Side-chain changes in a minibinder against a TauD/TfdA-like domain-containing protein

The target was a TauD/TfdA-like domain-containing protein with the sequence: MNIEELPGVGAEITGVDLRRLTEHEFENIRTAYAEHGVIFFRDQELTERDHIRFAERWAPINVNRFFAAHPEHPQIAMVVKEKDQRDNIGGGWHTDHSYDVEPAMGSILVARDLPETGGDTFFASMCRAYDALDEDMKTRLKDMRAVHSAHHIFGTGRETYYNTTDAGGNRIGNAAAADVLEDVTHPIVITHPLSGKKALYVNPAFTTGIVGMAQEESKELLSTLYAHAMQQEFAHRFKWQPGSVAFWDNRATWHWALNDYHGQRRVMHRITLEGCALH

The starting minibinder had the sequence: SEEVKKVKEEFIEKILNDEDFFYHLKKGDPVPGVSPIFAGPTEKDIKKAIKFYLQQLASLHDLLSEDVKISEEELDELVEEAFKKVKKKLAE

The two are predicted to dock like this:
Amino acid sequence: MNIEELPGVGAEITGVDLRRLTEHEFENIRTAYAEHGVIFFRDQELTERDHIRFAERWAPINVNRFFAAHPEHPQIAMVVKEKDQRDNIGGGWHTDHSYDVEPAMGSILVARDLPETGGDTFFASMCRAYDALDEDMKTRLKDMRAVHSAHHIFGTGRETYYNTTDAGGNRIGNAAAADVLEDVTHPIVITHPLSGKKALYVNPAFTTGIVGMAQEESKELLSTLYAHAMQQEFAHRFKWQPGSVAFWDNRATWHWALNDYHGQRRVMHRITLEGCALH
Amino acid sequence: SEEVKKVKEEFIEKILNDEDFFYHLKKGDPVPGVSPIFAGPTEKDIKKAIKFYLQQLASLHDLLSEDVKISEEELDELVEEAFKKVKKKLAE
Repeated sequence: MNIEELPGVGAEITGVDLRRLTEHEFENIRTAYAEHGVIFFRDQELTERDHIRFAERWAPINVNRFFAAHPEHPQIAMVVKEKDQRDNIGGGWHTDHSYDVEPAMGSILVARDLPETGGDTFFASMCRAYDALDEDMKTRLKDMRAVHSAHHIFGTGRETYYNTTDAGGNRIGNAAAADVLEDVTHPIVITHPLSGKKALYVNPAFTTGIVGMAQEESKELLSTLYAHAMQQEFAHRFKWQPGSVAFWDNRATWHWALNDYHGQRRVMHRITLEGCALH
Repeated sequence: SEEVKKVKEEFIEKILNDEDFFYHLKKGDPVPGVSPIFAGPTEKDIKKAIKFYLQQLASLHDLLSEDVKISEEELDELVEEAFKKVKKKLAE
């Protein structure tokens, strides 16, 4: 087994079969996940059951309320773009599940059907983004909390936007589930529950404001943090290949799934893992 | 430089051809790929949405292509140029 640290964020792990890990191999993978925030594998031949079995070693599976499930395996969320669909799921910098009281730990994404070109995923380190903030900003942020919401993405009226297709059924927009969610707050700076590292915990998709701060001041501070966190030194470009698996930590990273493969099909299987309260 | 100019034109072209951007901008809704903190009908809100859109393009451009870098000053100028064209298209 080999673990190679990547520029920007993450590590690539080679020389393993995720279907048949020794306990020593698994412990090394666990350590790499905590240290690097996202880990990548190549040349894996995982069935749906193999994917689920690997995921279950980490945490209880979080069944996603908003995405369509695999017809035979409800643990697997289908991330699908058909040839005639223009809109991508996961466009723009974001992290997942910050709108939950206990945000999901992370997700294990398996490539099933890839376009010939395009469809890369970018990841950015929120631990490195935090570390690179100046001390005045770190002090300013220390006791602040941000507000996170799912309603503007998944709520009433959004399903038409994401689910417009000539070819397929609904992909997103279980508005009933989103409409009953109350907004949640989390610290802007968290201590990562696995690594103990500080991480910047705001994101462009789901963060809507700062607790106790006027709207315009909140917009100004959040826009400053986003511009900081988007710097290339924190980021890594992951090129998907057949047999690729990506496993990212929602508390330690942002990601962005590029929408640059129009006219080509892309199918990914995603399993999301339960998390914990963040401090 | 001529290469910087070409990248700026490509960024403006991307915005002007983004049907989802315009659809949500017209409604005053959060624009997909643009943070909800920039939602709103005012000229100031629209410029902030454009700026964030362009910042994301610049961040990807740096990761995908190493030859041309857009400075913050160039980005601010591009926001003003893009806004004029976006405003014209919204009036259509």

All structures and effects on binding described here were predicted by computation, and none was measured.

The first candidate made the changes H24Y and F52M in the starting binder, whose His24 lay against target Tyr161 and whose Phe52 met target Pro204, Tyr226 and Met230. It was predicted to bind worse, so the starting design remained the parent, the best design so far. Both replacements kept those partners, and Tyr24 added target Thr160. Flexible methionine may have filled the hydrophobic patch less well than a ring, although the contacts did not show this.

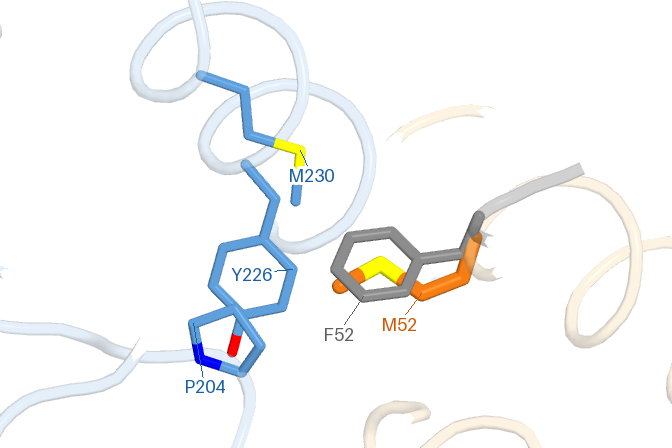
F52M beside target Pro204, Tyr226 and Met230, with the old side chain gray, the new one orange and target residues blue. These views use one predicted model apiece and draw its polar contacts as dashes; a bond that most other predictions lack is treated as absent in the text.

Next came I37R and S59Q. Ile37, in a binder loop, touched target Thr208, Lys219 and Leu222, while Ser59 hydrogen-bonded to target Trp93. The candidate came out behind in the prediction. Gln59 preserved that bond, but the binder shifted, and Arg37 held only a backbone hydrogen bond with target Gln215. Lost nonpolar packing was a plausible cause.

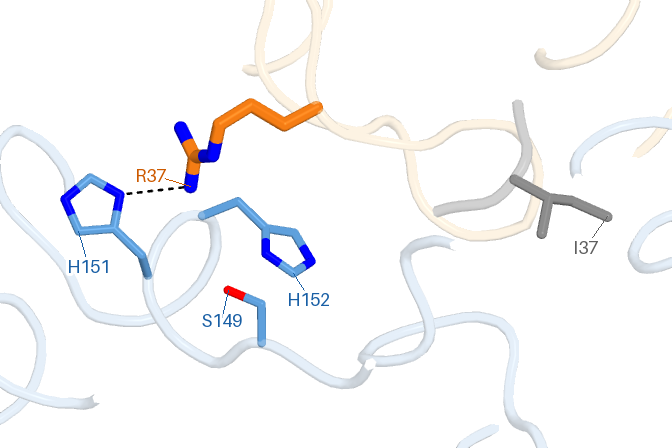
I37R near target Ser149, His151 and His152, with the old binder laid onto the new pose.

F52I and L64Y altered the binder's third helix, replacing the ring beside target Pro204, Tyr226 and Met230 and a leucine against target Arg237. Predicted binding was far weaker. Tyr64 added target Phe122, but Ile52 lost its patch and only grazed target Ser223, suggesting that the shorter, branched side chain could not reach.

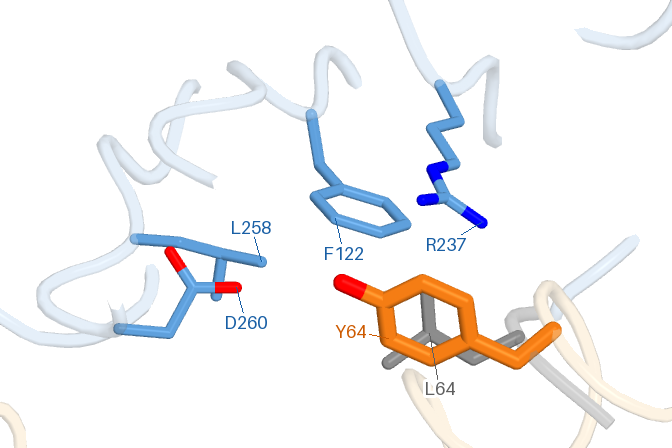
L64Y among target Phe122, Arg237, Leu258 and Asp260.

D20E and D29N replaced binder Asp20, hydrogen-bonded to target Tyr161 near the like-charged target Asp87, and binder Asp29, salt-bridged to target Arg158. The candidate was about level by the score and was not kept. Asn29 made no lasting contact, but Glu20 took over the bridge and bonded to target Tyr162, perhaps in compensation.

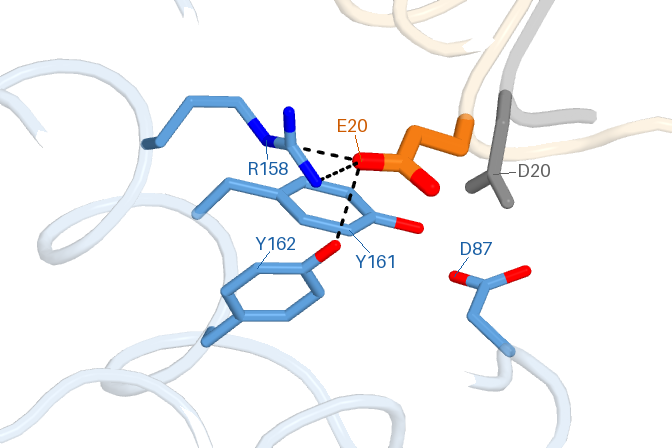
D20E with target Asp87, Arg158, Tyr161 and Tyr162.

I37V and Q56A shortened binder Ile37, against target Thr208, Lys219 and Leu222, and binder Gln56, which touched target Met230 and Trp256 and hydrogen-bonded to the Trp93 backbone. This candidate was predicted to bind far worse. In a shifted pose, Val37 retained only Lys219 and Ala56 only Trp256. Either truncation could have removed an anchor.

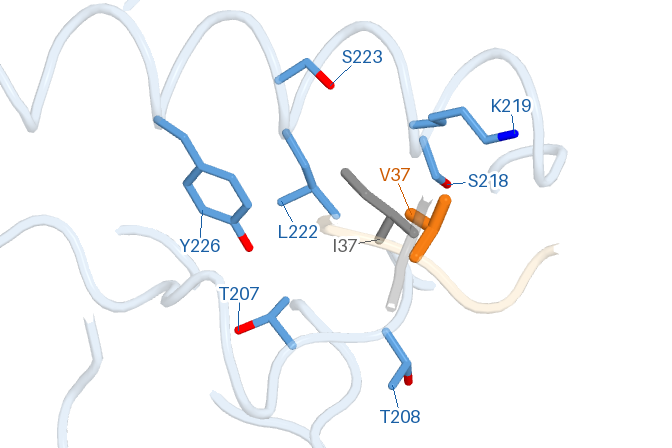
I37V with nearby target residues including Thr208, Lys219 and Leu222.

D20K reversed the binder's charge near target Asp87 and Tyr161, while D62S replaced an aspartate resting on target Gln232. Predicted binding was essentially unchanged, and the parent stayed. Lys20 touched both neighbours, and Ser62 gained a backbone hydrogen bond with Gln232. Losing the bridge from binder Asp29 to target Arg158 may have offset any relief of repulsion.

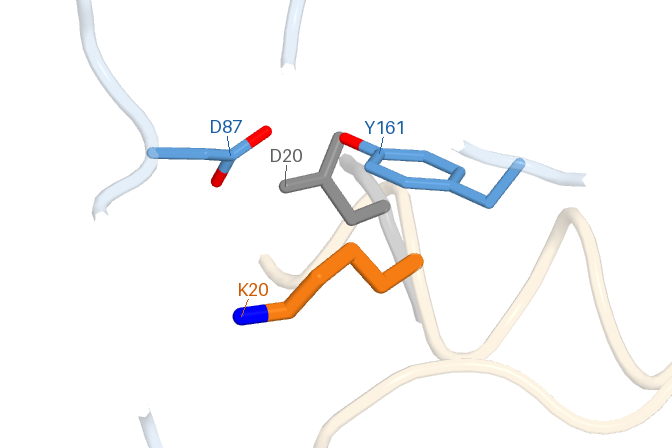
D20K beside target Asp87 and Tyr161.

S35V removed a binder hydroxyl bonded to the backbone of target Pro204, and L63A trimmed a leucine touching target Phe122, Gln232 and Ala235. The pair came out roughly even in the prediction and was set aside. Ala63 lost steady contact, while Val35 met target Pro204 and Tyr226, so new packing may have balanced the losses.

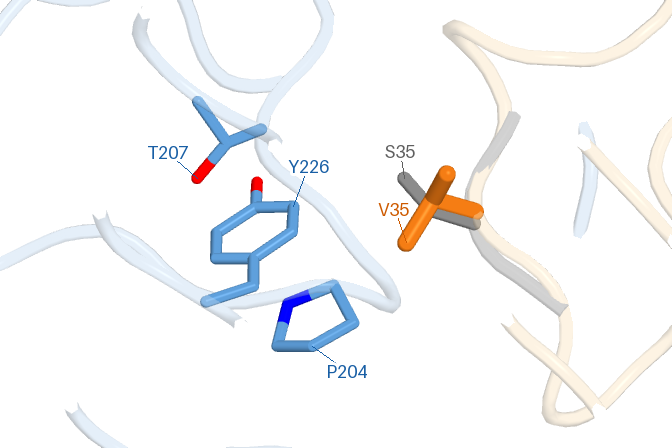
S35V near target Pro204, Thr207 and Tyr226.

D20L and P36Y replaced the binder aspartate bonded to target Tyr161 and a loop proline against target His152 and Ala205. By the score, the result was far inferior. Leu20 touched target Tyr161, Thr164 and Thr165, Tyr36 kept only His152, and binder Gln56 lost its bond to target Trp93. Since position 20 had tolerated other residues, loss of the rigid proline seemed the likelier cause.

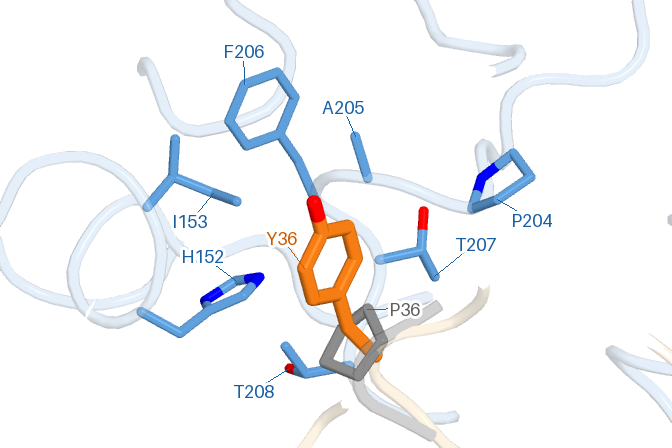
P36Y among target residues including His152, Pro204 and Ala205.

The following candidate carried S35H, at the serine bonded to target Pro204, and D62A, at the aspartate against target Gln232. It was predicted to bind more weakly. His35 hydrogen-bonded to target Tyr226 instead, Ala62 scarcely reached Gln232, and binder Asp29 lost its salt bridge. The new bond apparently did not repay these losses.

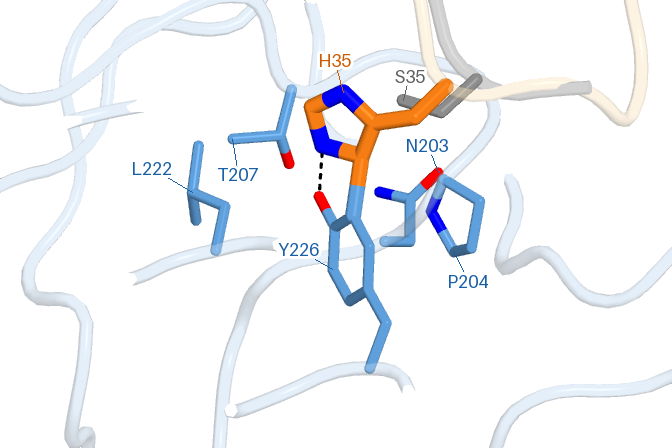
S35H with target residues including Pro204, Leu222 and Tyr226.

L60A and D62Q changed binder Leu60, which met target Phe122, Trp256 and Leu258, and binder Asp62, beside target Gln232. The candidate came out ahead in the prediction and became the parent. Ala60 still touched both aromatic residues, while binder Gln62 and Leu64 gained backbone hydrogen bonds with target Gln232 and Arg237, respectively. A smaller residue may have let the helix settle closer, though neither change was tested alone.

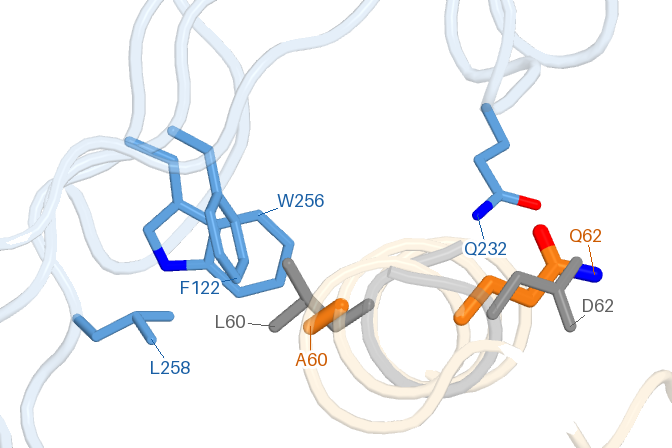
L60A and D62Q with target Phe122, Gln232, Trp256 and Leu258.

D29T and A58L altered two binder residues that had no steady target contact in this parent. Predicted binding was tighter, and both changes were carried forward. Neither new residue made a lasting contact in this comparison, although binder Gln56 picked up target Met230. The contacts did not clearly explain the gain.

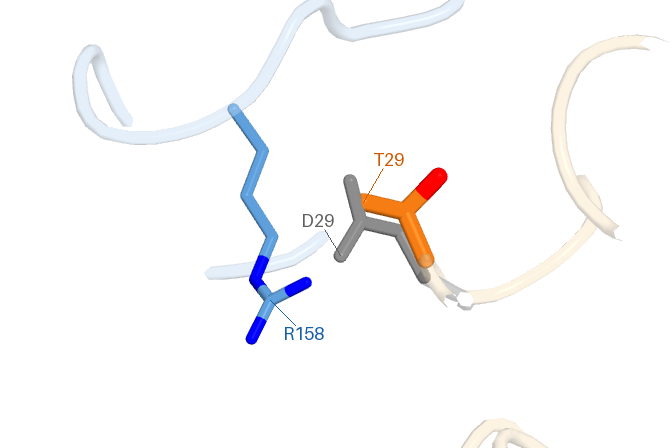
D29T near target Arg158.

S59A and L63N replaced binder Ser59, hydrogen-bonded to target Trp93 and the Met230 backbone, and binder Leu63, against target Trp93, Phe122 and Ala235. The prediction put this candidate far behind. Ala59 only brushed the target, Asn63 made no steady contact, and binder Leu64 lost its bond with target Arg237. The earlier tolerance of L63A pointed toward the missing serine hydroxyl, although polar asparagine may also have suited the aromatic surface poorly.

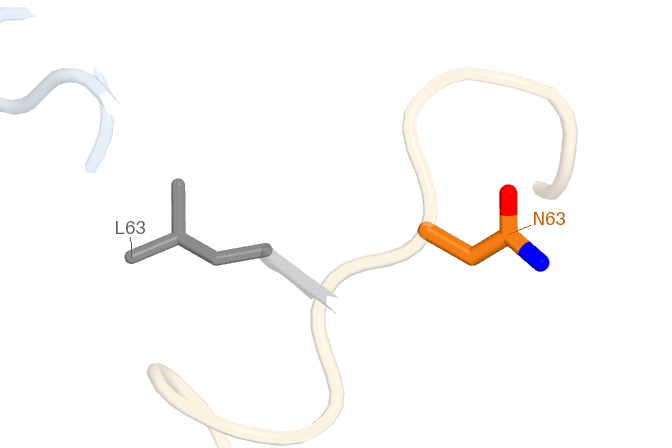
L63N, with the old binder laid onto the new pose and no target residue close enough to draw.

K48Y and L54F followed, at a binder lysine then salt-bridged to target Glu220 and a leucine without steady target contact. Predicted to bind better, this candidate became the parent. Tyr48 hydrogen-bonded to target Glu216 and lay along Lys219, Glu220 and Ser223, while binder Phe38 gained target Lys219 and Tyr226. Tyrosine plausibly suited this helix by covering the carbon portions of charged side chains while offering a hydroxyl. Phe54 made no lasting contact but could have contributed indirectly.

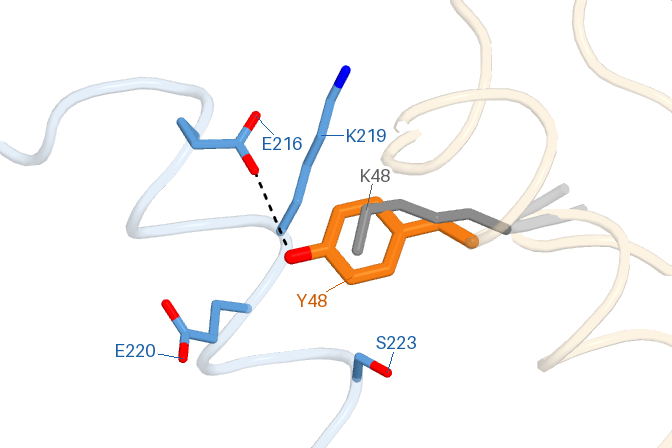
K48Y beside target Glu216, Lys219, Glu220 and Ser223.

I37F enlarged the binder residue on target Lys219 and Leu222, and D67M replaced one that grazed target Gln232. The candidate was inferior by the score. Phe37 nevertheless added target Thr208, Gly209, Gln215 and Ser218, and Met67 rested on Gln232. These broader contacts left the decline unexplained, though crowding by the ring was possible.

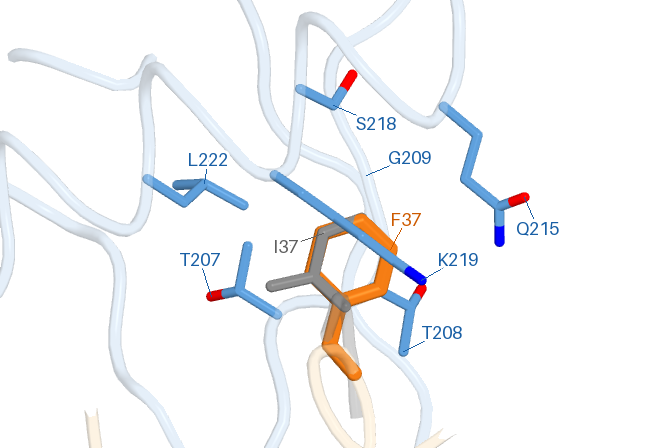
I37F among target residues including Thr208, Gln215, Lys219 and Leu222.

P32G removed a binder proline lying on target Tyr161, and A60L restored leucine where alanine met target Phe122 and Trp256. Binding was predicted to be weaker. Gly32 hardly reached Tyr161, while Leu60 regained target Leu258. The result fitted a preference for a small residue at position 60, but a loop loosened by glycine could equally have been responsible.

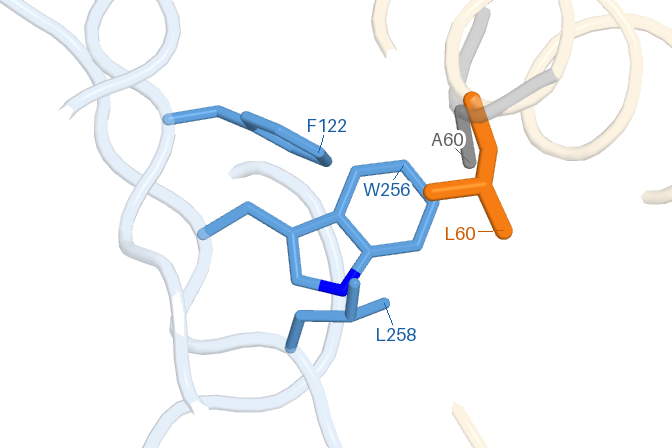
A60L with target Phe122, Trp256 and Leu258.

D45L and D67I replaced binder Asp45, salt-bridged to target Lys219 near the like-charged Glu216, and binder Asp67, in marginal contact with target Gln232. The candidate was predicted to bind far more weakly. The binder moved, placing Leu45 on target Met230 and pulling Tyr48 off its packing partners, while Ile67 had no steady contact. The salt bridge had probably helped to hold the helix in register.

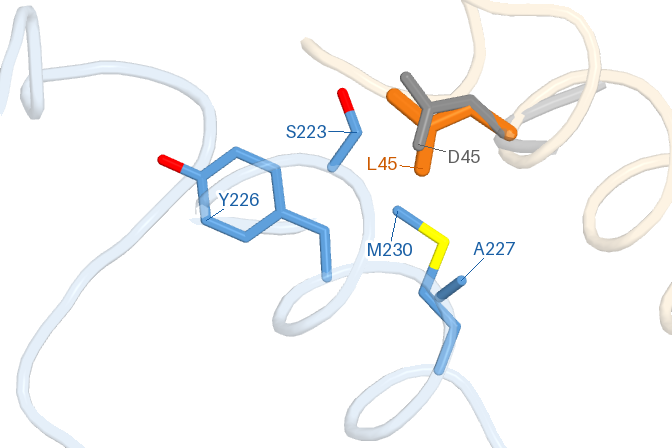
D45L near target Ser223, Tyr226, Ala227 and Met230, with the old binder laid onto the new pose.

F38R and L64F changed binder Phe38, against target Lys219, Ser223 and Tyr226, and binder Leu64, against target Phe122, Arg237 and Leu258. This pair came out far behind in the prediction. Phe64 kept its partners but lost the backbone bond with Arg237. Arg38 merely brushed target Glu159, and binder Ser35 and Ile37 lost contacts, suggesting that a positive charge in place of the ring near Lys219 had dislodged the loop.

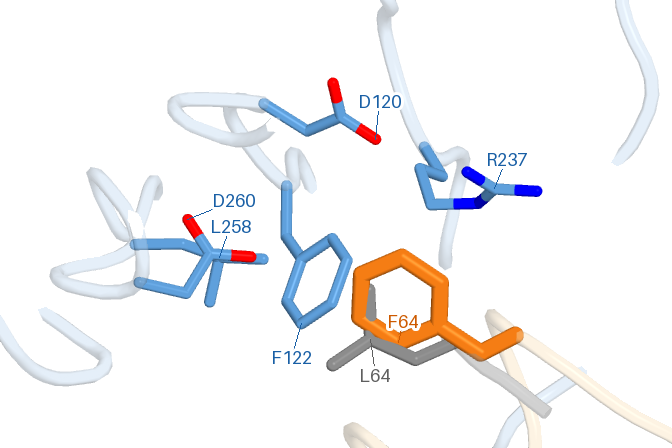
L64F among target Asp120, Phe122, Arg237, Leu258 and Asp260.

The best design overall carried D29T, K48Y, L54F, A58L, L60A and D62Q. It had a confidently modelled interface and was predicted to bind far better than the start. Its sequence was: SEEVKKVKEEFIEKILNDEDFFYHLKKGTPVPGVSPIFAGPTEKDIKYAIKFYFQQLLSAHQLLSEDVKISEEELDELVEEAFKKVKKKLAE

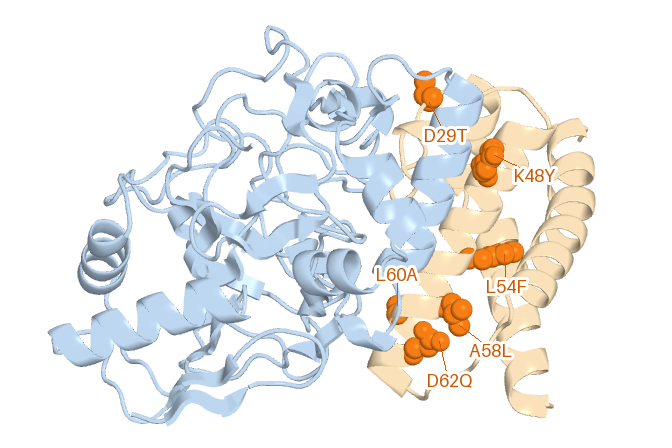
The final complex, with the target pale blue, the binder pale orange and side chains that differ from the start as orange spheres.

Because changes came in pairs, preferences at single positions remained inferences. In the binder's loop, the predictions favored proline at 32 and 36, against target Tyr161 and His152, isoleucine at 37 against target Lys219 and Leu222, and an aromatic ring at 38 beside target Ser223 and Tyr226. Along the third helix, they favored an acid at 45 for target Lys219, tyrosine at 48 for target Glu216 and its neighbours, and phenylalanine at 52 for target Pro204, Tyr226 and Met230. Further along, they favored hydrogen-bonding side chains at 56 and 59 for target Trp93, a small residue at 60 against target Phe122 and Trp256, and leucine at 64 beside target Arg237.

Binder positions 20, 29 and 62 were more permissive. The predictions argued against arginine in the loop's hydrophobic positions, replacement of the prolines at 32 and 36, and removal of the polar groups at 45, 56 and 59, and they did not reliably reward a larger side chain for touching more of the target.